User: My target is a bacterial DUF1801 domain-containing protein: MDAFMMGLTEKEEAIISRLANSALDLSRDIREDVKWNALCYFKGDCAFVGIMPYKKYISVIFDRGVELDDTDNVLEGKGHTMRHIKIRCLEDLKEKNIGSYIAQSYELKEID
My starting antibody Fv is: VH: QVQLVQSGAEVKKPGSSVKVSCKTSGGTFSRYDTNWVRQAPGQGPEWMGRVLAGMGFTNYAQKFQGRITITADKSTSTAYMELSSLTSEDTAIYYCARGGDGSFVLAFDYWGQGTLVTVSS VL: QSVLTQPPSASGTPGQRVTISCSGSSSNIGDNDVNWYQHLPGTAPKLLMSSDDKRASGVPARFSGSKSGTSASLAISGLRSEDEADYYCASWDSSSDDLVFGGGTKLTVL

Here is the predicted structure of the unmutated complex.
Amino acid sequence: MDAFMMGLTEKEEAIISRLANSALDLSRDIREDVKWNALCYFKGDCAFVGIMPYKKYISVIFDRGVELDDTDNVLEGKGHTMRHIKIRCLEDLKEKNIGSYIAQSYELKEID
Amino acid sequence: QVQLVQSGAEVKKPGSSVKVSCKTSGGTFSRYDTNWVRQAPGQGPEWMGRVLAGMGFTNYAQKFQGRITITADKSTSTAYMELSSLTSEDTAIYYCARGGDGSFVLAFDYWGQGTLVTVSS
Amino acid sequence: QSVLTQPPSASGTPGQRVTISCSGSSSNIGDNDVNWYQHLPGTAPKLLMSSDDKRASGVPARFSGSKSGTSASLAISGLRSEDEADYYCASWDSSSDDLVFGGGTKLTVL
């Protein structure tokens, strides 16, 4: 976790902190872990969102992205089920309604 | 020392599938994505896609959509790439590769030895 | 055709300086880091440069990289016979979500 955060610019840290809060606020039982150079949030053993920084944007990744309701037309990607949303600035978080997609992805995952 | 070891060479017929393995040793498999790159004779390398092992998230290059499946088995520290509907144009050396620690840049400093896949009738 | 454009060949004599160009677009080289690979026949590619101008571990200082706009360049000074290899540039492309490579440059040391 600390090594992941130390590698970020101030702009990236601000965006990622907001995304992290959007994920963590969904439940008290959410687990955070750094895997594959990405920050990941888990419902039980299932990751429901991954956060991967690129040079000019942050990719918010949904493994079952095709099942999300994309009313804002912001999902991108060519994978079988995986989709992502690109966040380039803080304003994108609201403009692309990222919290809705994170919440939908969380609800797709089943816990016993 | 980090090492990526791939499965051996294969000879395949057109229309069949191939599955290549890539085992990581000497380092933490689950901390890194595994990428697949191929190079056909006389051509430049082509990135085929990647898997983020712990999450199971994948990215596939547009060229291979619908024919490629990349998976990971954390218990054996092994990634797999399966390519279906093979043609002679798929004859190439297939490499697995990964980036360095803490990097989000797709710069591959560790590579497997390569797996030659030959597609012929 | 490769997304990034490189000259198919380059040559020089020992001791000379040679440069290899790599041309792309705003969605790849313009927005993203350029990496360079050295490829010796019979071996896996070797990371030579990352982040446009950062040498990978163990790479001699006579290798250098640069980027301007949508183009990048690899320079090799003090050319040696062991530098004879294929050289590839690579960059993420944020519009296609692909890692893209150049077609390669075969460097001959005369």
Where is the site?

Expert: It spans strands and loops, including Trp36, Asn37, Met52 to Tyr57, and Met82 to Lys86. Target residues carry no prefix, while H: and L: mark the binder's heavy and light chains, each numbered sequentially. All structures and effects here are computed, and real binding may differ.

User: H:Asp33 grazes Trp36, and H:Thr58 grazes Met82. Could phenylalanine in place of H:Asp33 and tyrosine in place of H:Thr58 weaken the interaction?

Expert: Yes, the prediction is much weaker, with no reliable pose. One or both rings may be too bulky. The starting design remains the reference, our best so far.

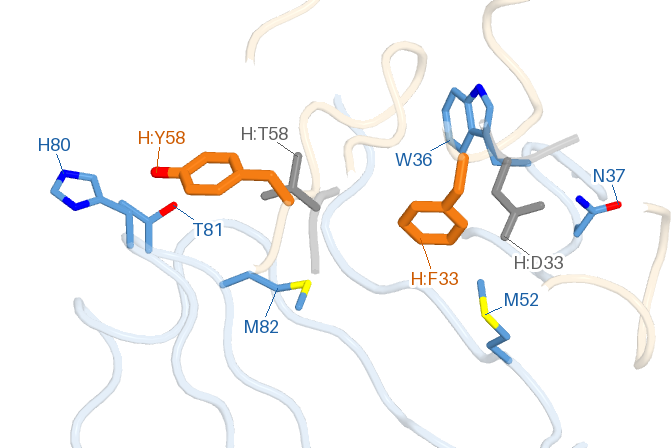
H:Phe33 and H:Tyr58 near Trp36, Asn37 and Met82, with old side chains gray, new ones orange and target residues blue. Here and below, any dashes link polar atoms that lie close in one sampled model; only those that persist from model to model count as bonds in the text.

User: H:Ser30 makes a backbone hydrogen bond with Trp36, and H:Leu52 packs against it. Assume tyrosine in place of H:Ser30, tryptophan in place of H:Leu52 and tyrosine in place of H:Thr58. Is binding predicted to drop?

Expert: Yes, it is predicted to drop, and the pose is uncertain. Crowding around Trp36 is plausible, though H:Tyr58 appears in both mutants so far.

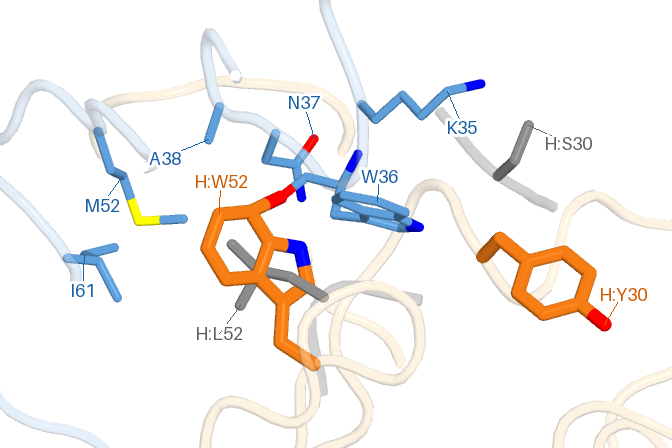
H:Tyr30 and H:Trp52 near Lys35, Trp36 and Asn37.

User: H:Ser103 only brushes Asn37. Would ordering lysine in place of H:Ser103, with leucine in place of H:Asp33 and glycine in place of H:Leu52 beside Trp36, give me a better binder?

Expert: Yes, a far better one is predicted, and it becomes the reference. H:Lys103 lies against Leu8 and Pro53 and forms a salt bridge with Glu12. H:Leu33 packs against Trp36 and Asn37 and makes a backbone hydrogen bond with Asn37. H:Gly52 hardly touches Trp36, but may let its loop approach, since H:Ala53 gains a backbone hydrogen bond there. All three could contribute.

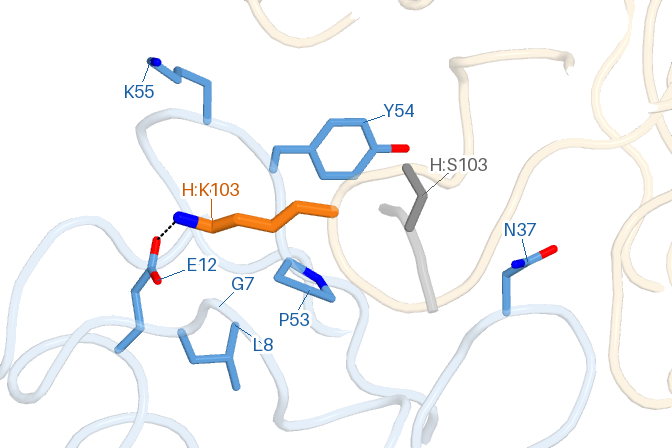
H:Lys103 with Leu8, Glu12 and Pro53.

User: L:Asn32 skims Lys55, and L:Asp97 forms a salt bridge with Lys86. Tell me what tyrosine in place of each does to affinity.

Expert: It sharply lowers predicted affinity, leaving no dependable pose. Losing the acid opposite Lys86 is a likely cause, though L:Tyr32 may contribute.

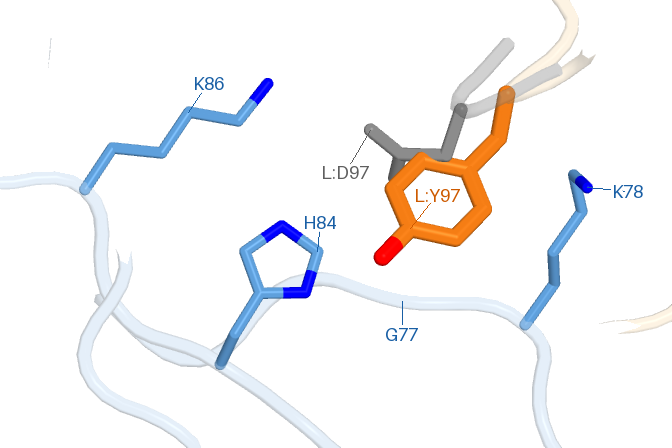
L:Tyr97 near His84 and Lys86, overlaid on the reference pose.

User: H:Arg31 touches Val34 and bonds backbone to backbone with Trp36 and Asn37. H:Phe57 packs against Trp36, Met52, Ile61 and Met82. If glycine in place of H:Arg31, tyrosine in place of H:Phe57 and threonine in place of H:Lys103, Glu12's partner, were the only differences, would binding remain the same?

Expert: No, it is expected to fall steeply, and the pose is unreliable. Glycine may loosen the loop, tyrosine brings a hydroxyl to a greasy patch, and threonine cannot form a salt bridge. Their effects cannot be separated.

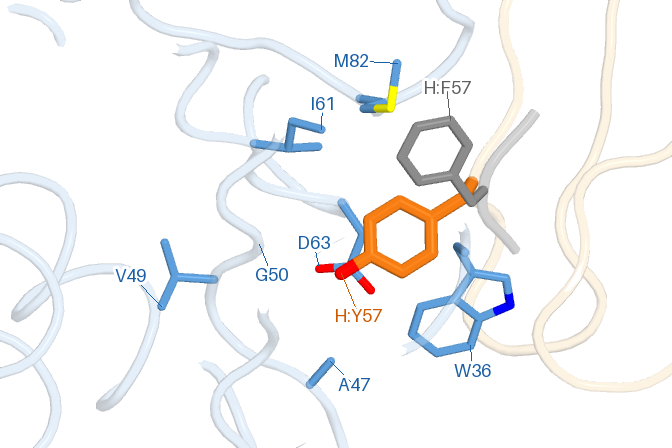
H:Tyr57 among Trp36, Ile61 and Met82.

User: H:Gly52 grazes Trp36, and H:Ala53 makes a backbone hydrogen bond with it. What would you expect from glutamine in place of H:Gly52 and valine in place of H:Ala53?

Expert: Probably much weaker binding. H:Gln52 packs against Trp36, but H:Val53 loses the hydrogen bond, H:Leu33 loses packing with Asn37, and H:Phe57 leaves Met52. The added bulk seems to displace neighboring contacts.

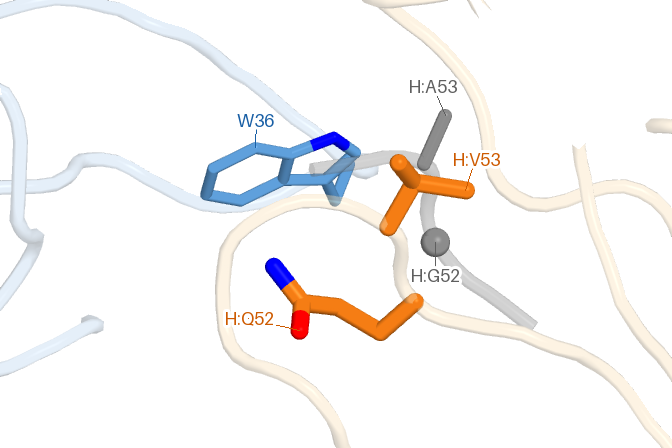
H:Gln52 and H:Val53 beside Trp36.

User: Could alanine in place of H:Gly52, beside Trp36, and arginine in place of H:Lys103, which touches Leu8, Glu12 and Pro53, weaken the interaction?

Expert: Yes, it likely weakens it greatly. H:Ala52 packs against Trp36. H:Arg103 retains Glu12 and Pro53 and hydrogen-bonds to the Gly7 backbone, but loses Leu8. H:Ser30 and H:Arg31 each lose backbone pairing with the target. Even a methyl at H:52 may shift the fit, although arginine could also be responsible.

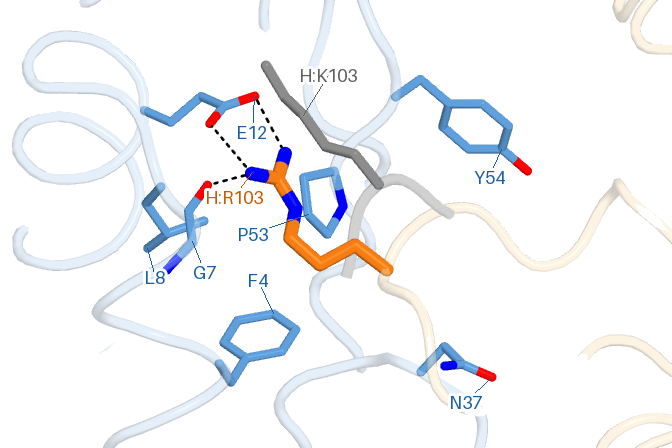
H:Arg103 with Gly7, Leu8, Glu12 and Pro53.

User: H:Gly54 brushes Trp36, and L:Asp31 lightly touches Lys55, Lys56 and Arg88. Assume serine in place of H:Gly54 and tyrosine in place of L:Asp31. Is binding predicted to drop?

Expert: Yes, a large drop is predicted, without a trustworthy pose. Such light contacts explain little, but the loop may need glycine's flexibility, or the basic patch may favor an acid.

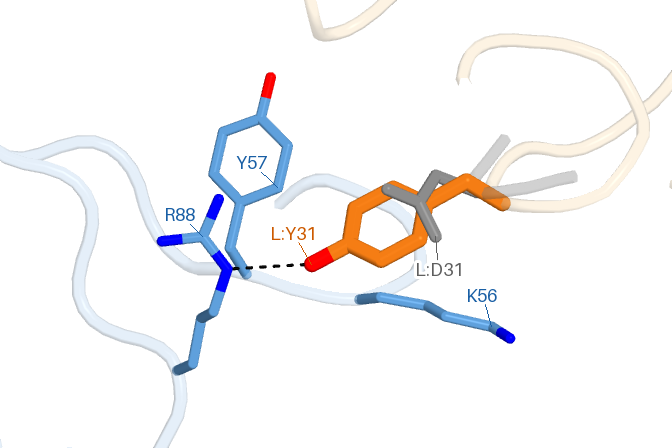
L:Tyr31 near Lys56, Tyr57 and Arg88.

User: H:Arg31 and H:Leu33 both contact Trp36 and Asn37. Would asparagine in place of H:Arg31 and aspartate in place of H:Leu33 give me a better binder?

Expert: No, a far worse one is predicted, with an uncertain pose. Restoring aspartate puts a charge where leucine packs against Trp36, which may be costly. Asparagine's own effect is unresolved here.

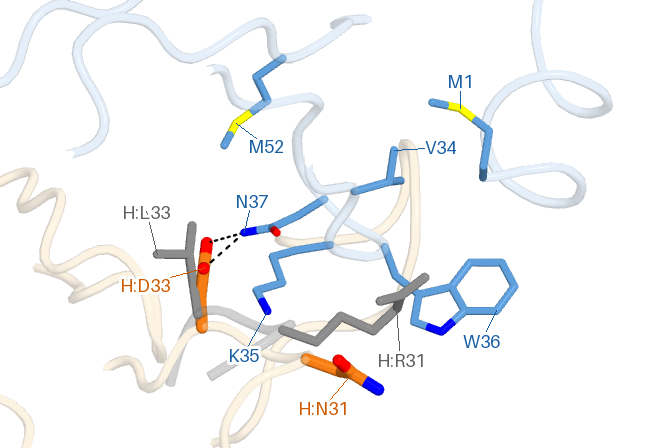
H:Asn31 and H:Asp33 near Lys35, Trp36 and Asn37.

User: H:Lys103 pairs with Glu12, and L:Asp97 with Lys86. Tell me what serine in place of H:Lys103 and glycine in place of L:Asp97 do to affinity.

Expert: They lower predicted affinity greatly, and no convincing pose emerges. Neither salt bridge can form, which probably explains it.

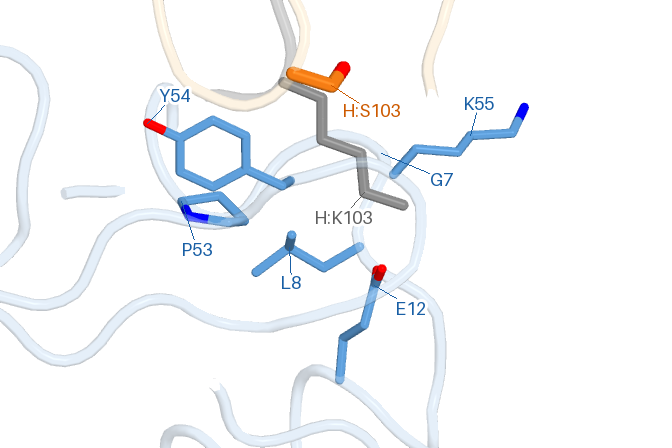
H:Ser103 near Leu8, Glu12 and Pro53, overlaid on the reference pose.

User: H:Phe57 sits against Ile61 and Met82, and L:Asp31 near Arg88. With only arginine in place of H:Phe57 and leucine in place of L:Asp31, would binding remain the same?

Expert: No, it should decrease markedly, and the pose is doubtful. A charge enters a hydrophobic patch while an acid leaves a basic one, and either could hurt. The reference stands.

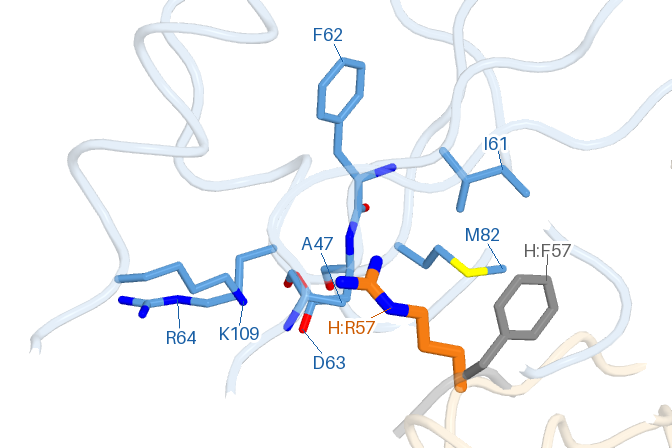
H:Arg57 near Ile61, Asp63 and Met82, overlaid on the reference pose.

User: H:Arg31 touches Val34 and pairs with the Trp36 and Asn37 backbone, while L:Asn32 skims Lys55. What would you expect from lysine in place of H:Arg31 and glutamine in place of L:Asn32?

Expert: Probably stronger binding, so this mutant becomes the reference. H:Lys31 loses Val34 but keeps the backbone bonds. L:Gln32 packs against Lys55 and hydrogen-bonds to its backbone. Glutamine's extra reach may explain the gain, though neither substitution appears alone.

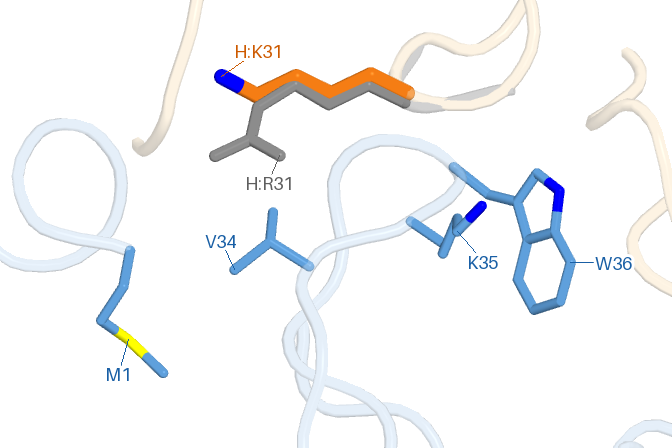
H:Lys31 beside Val34, Lys35 and Trp36.

User: H:Lys31 holds those backbone bonds, and L:Asp33 forms a salt bridge with Lys55. Could glutamate in place of each weaken the interaction?

Expert: Yes, it likely weakens it. L:Glu33 still touches Lys55 but loses the salt bridge, perhaps by being too long. H:Glu31 keeps its bond to Trp36, but both it and H:Leu33 let go of Asn37.

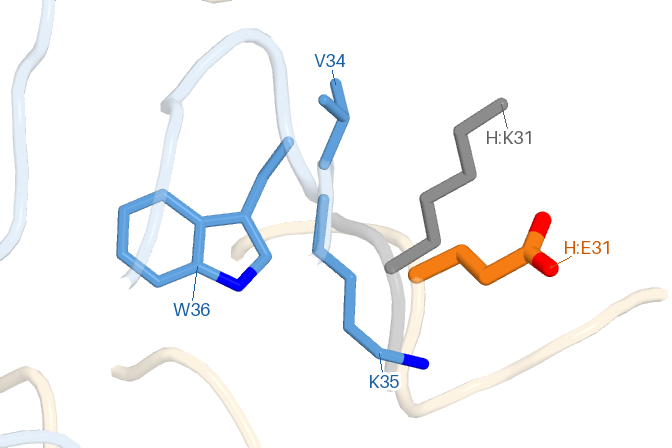
H:Glu31 beside Val34, Lys35 and Trp36.

User: H:Val105 packs against Asn37, and L:Gln32 bonds to Lys55. Assume arginine in place of H:Val105 and asparagine in place of L:Gln32. Is binding predicted to drop?

Expert: No, it is predicted to stay about level, so the reference is unchanged. H:Arg105 keeps Asn37, adds Met52 and Tyr54, and hydrogen-bonds to the Pro53 backbone. L:Asn32 loses the Lys55 bond, and L:Asp31 loses a salt bridge with Arg88. Gains and losses may cancel.

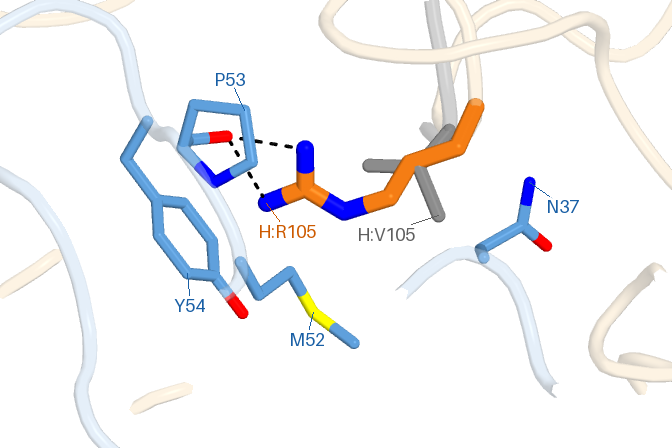
H:Arg105 with Asn37, Met52, Pro53 and Tyr54.

User: H:Lys31 bonds to Trp36 and Asn37, and H:Val105 touches Asn37. Would asparagine in place of H:Lys31 and lysine in place of H:Val105 give me a better binder?

Expert: Yes, a better one is predicted, making this the reference. H:Asn31 keeps the backbone bonds, and both it and H:Ser30 hydrogen-bond to Lys35. H:Lys105 makes the same contacts as arginine, now with L:Gln32 retained. Both substitutions may help. This also suggests that H:Asp33, rather than H:Asn31, drove their earlier joint decline.

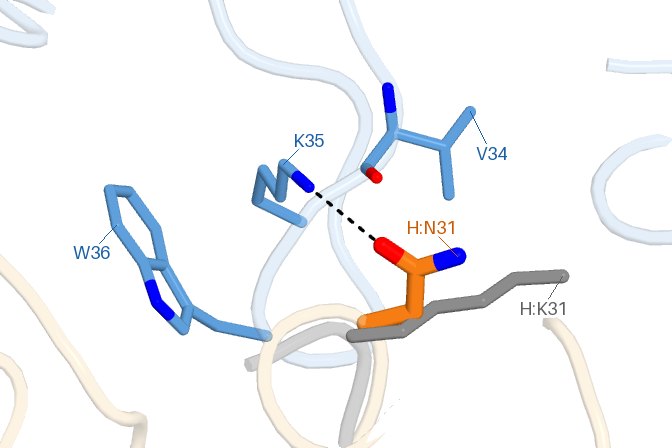
H:Asn31 beside Val34, Lys35 and Trp36.

User: Which design is best overall?

Expert: This last mutant, with a confidently modelled interface and far better predicted binding than the start. It carries H:Asn31, H:Leu33, H:Gly52, H:Lys103, H:Lys105 and L:Gln32.
Its sequences are: VH: QVQLVQSGAEVKKPGSSVKVSCKTSGGTFSNYLTNWVRQAPGQGPEWMGRVGAGMGFTNYAQKFQGRITITADKSTSTAYMELSSLTSEDTAIYYCARGGDGKFKLAFDYWGQGTLVTVSS VL: QSVLTQPPSASGTPGQRVTISCSGSSSNIGDQDVNWYQHLPGTAPKLLMSSDDKRASGVPARFSGSKSGTSASLAISGLRSEDEADYYCASWDSSSDDLVFGGGTKLTVL

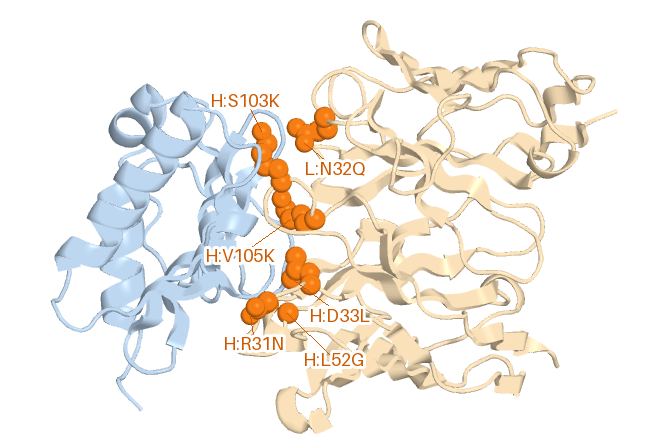
The final complex, with the target pale blue, the binder pale orange and side chains differing from the start as orange spheres.

User: What does this target want from a binder?

Expert: The predictions favor a close fit around Trp36 and Asn37, with backbone hydrogen bonds from H:Ser30, H:Asn31, H:Leu33 and H:Ala53, and glycine leaving room at H:52. They favor hydrophobic side chains at H:Leu33 and at H:Phe57, which covers Met52, Ile61 and Met82. Long, basic side chains suit the third heavy-chain binding loop, where H:Lys103 reaches Glu12 and H:Lys105 the Pro53 backbone.

On the light chain, they favor aspartates at L:31, L:33 and L:97, facing Arg88, Lys55 and Lys86, and L:Gln32 reaching the Lys55 backbone. L:Trp92 against Tyr54 is present throughout but never varied.

Since substitutions always come in combination, individual roles remain inferences. The pattern argues against crowding Trp36, putting polar or charged groups at H:57, restoring the acid at H:33, or giving up the salt bridges.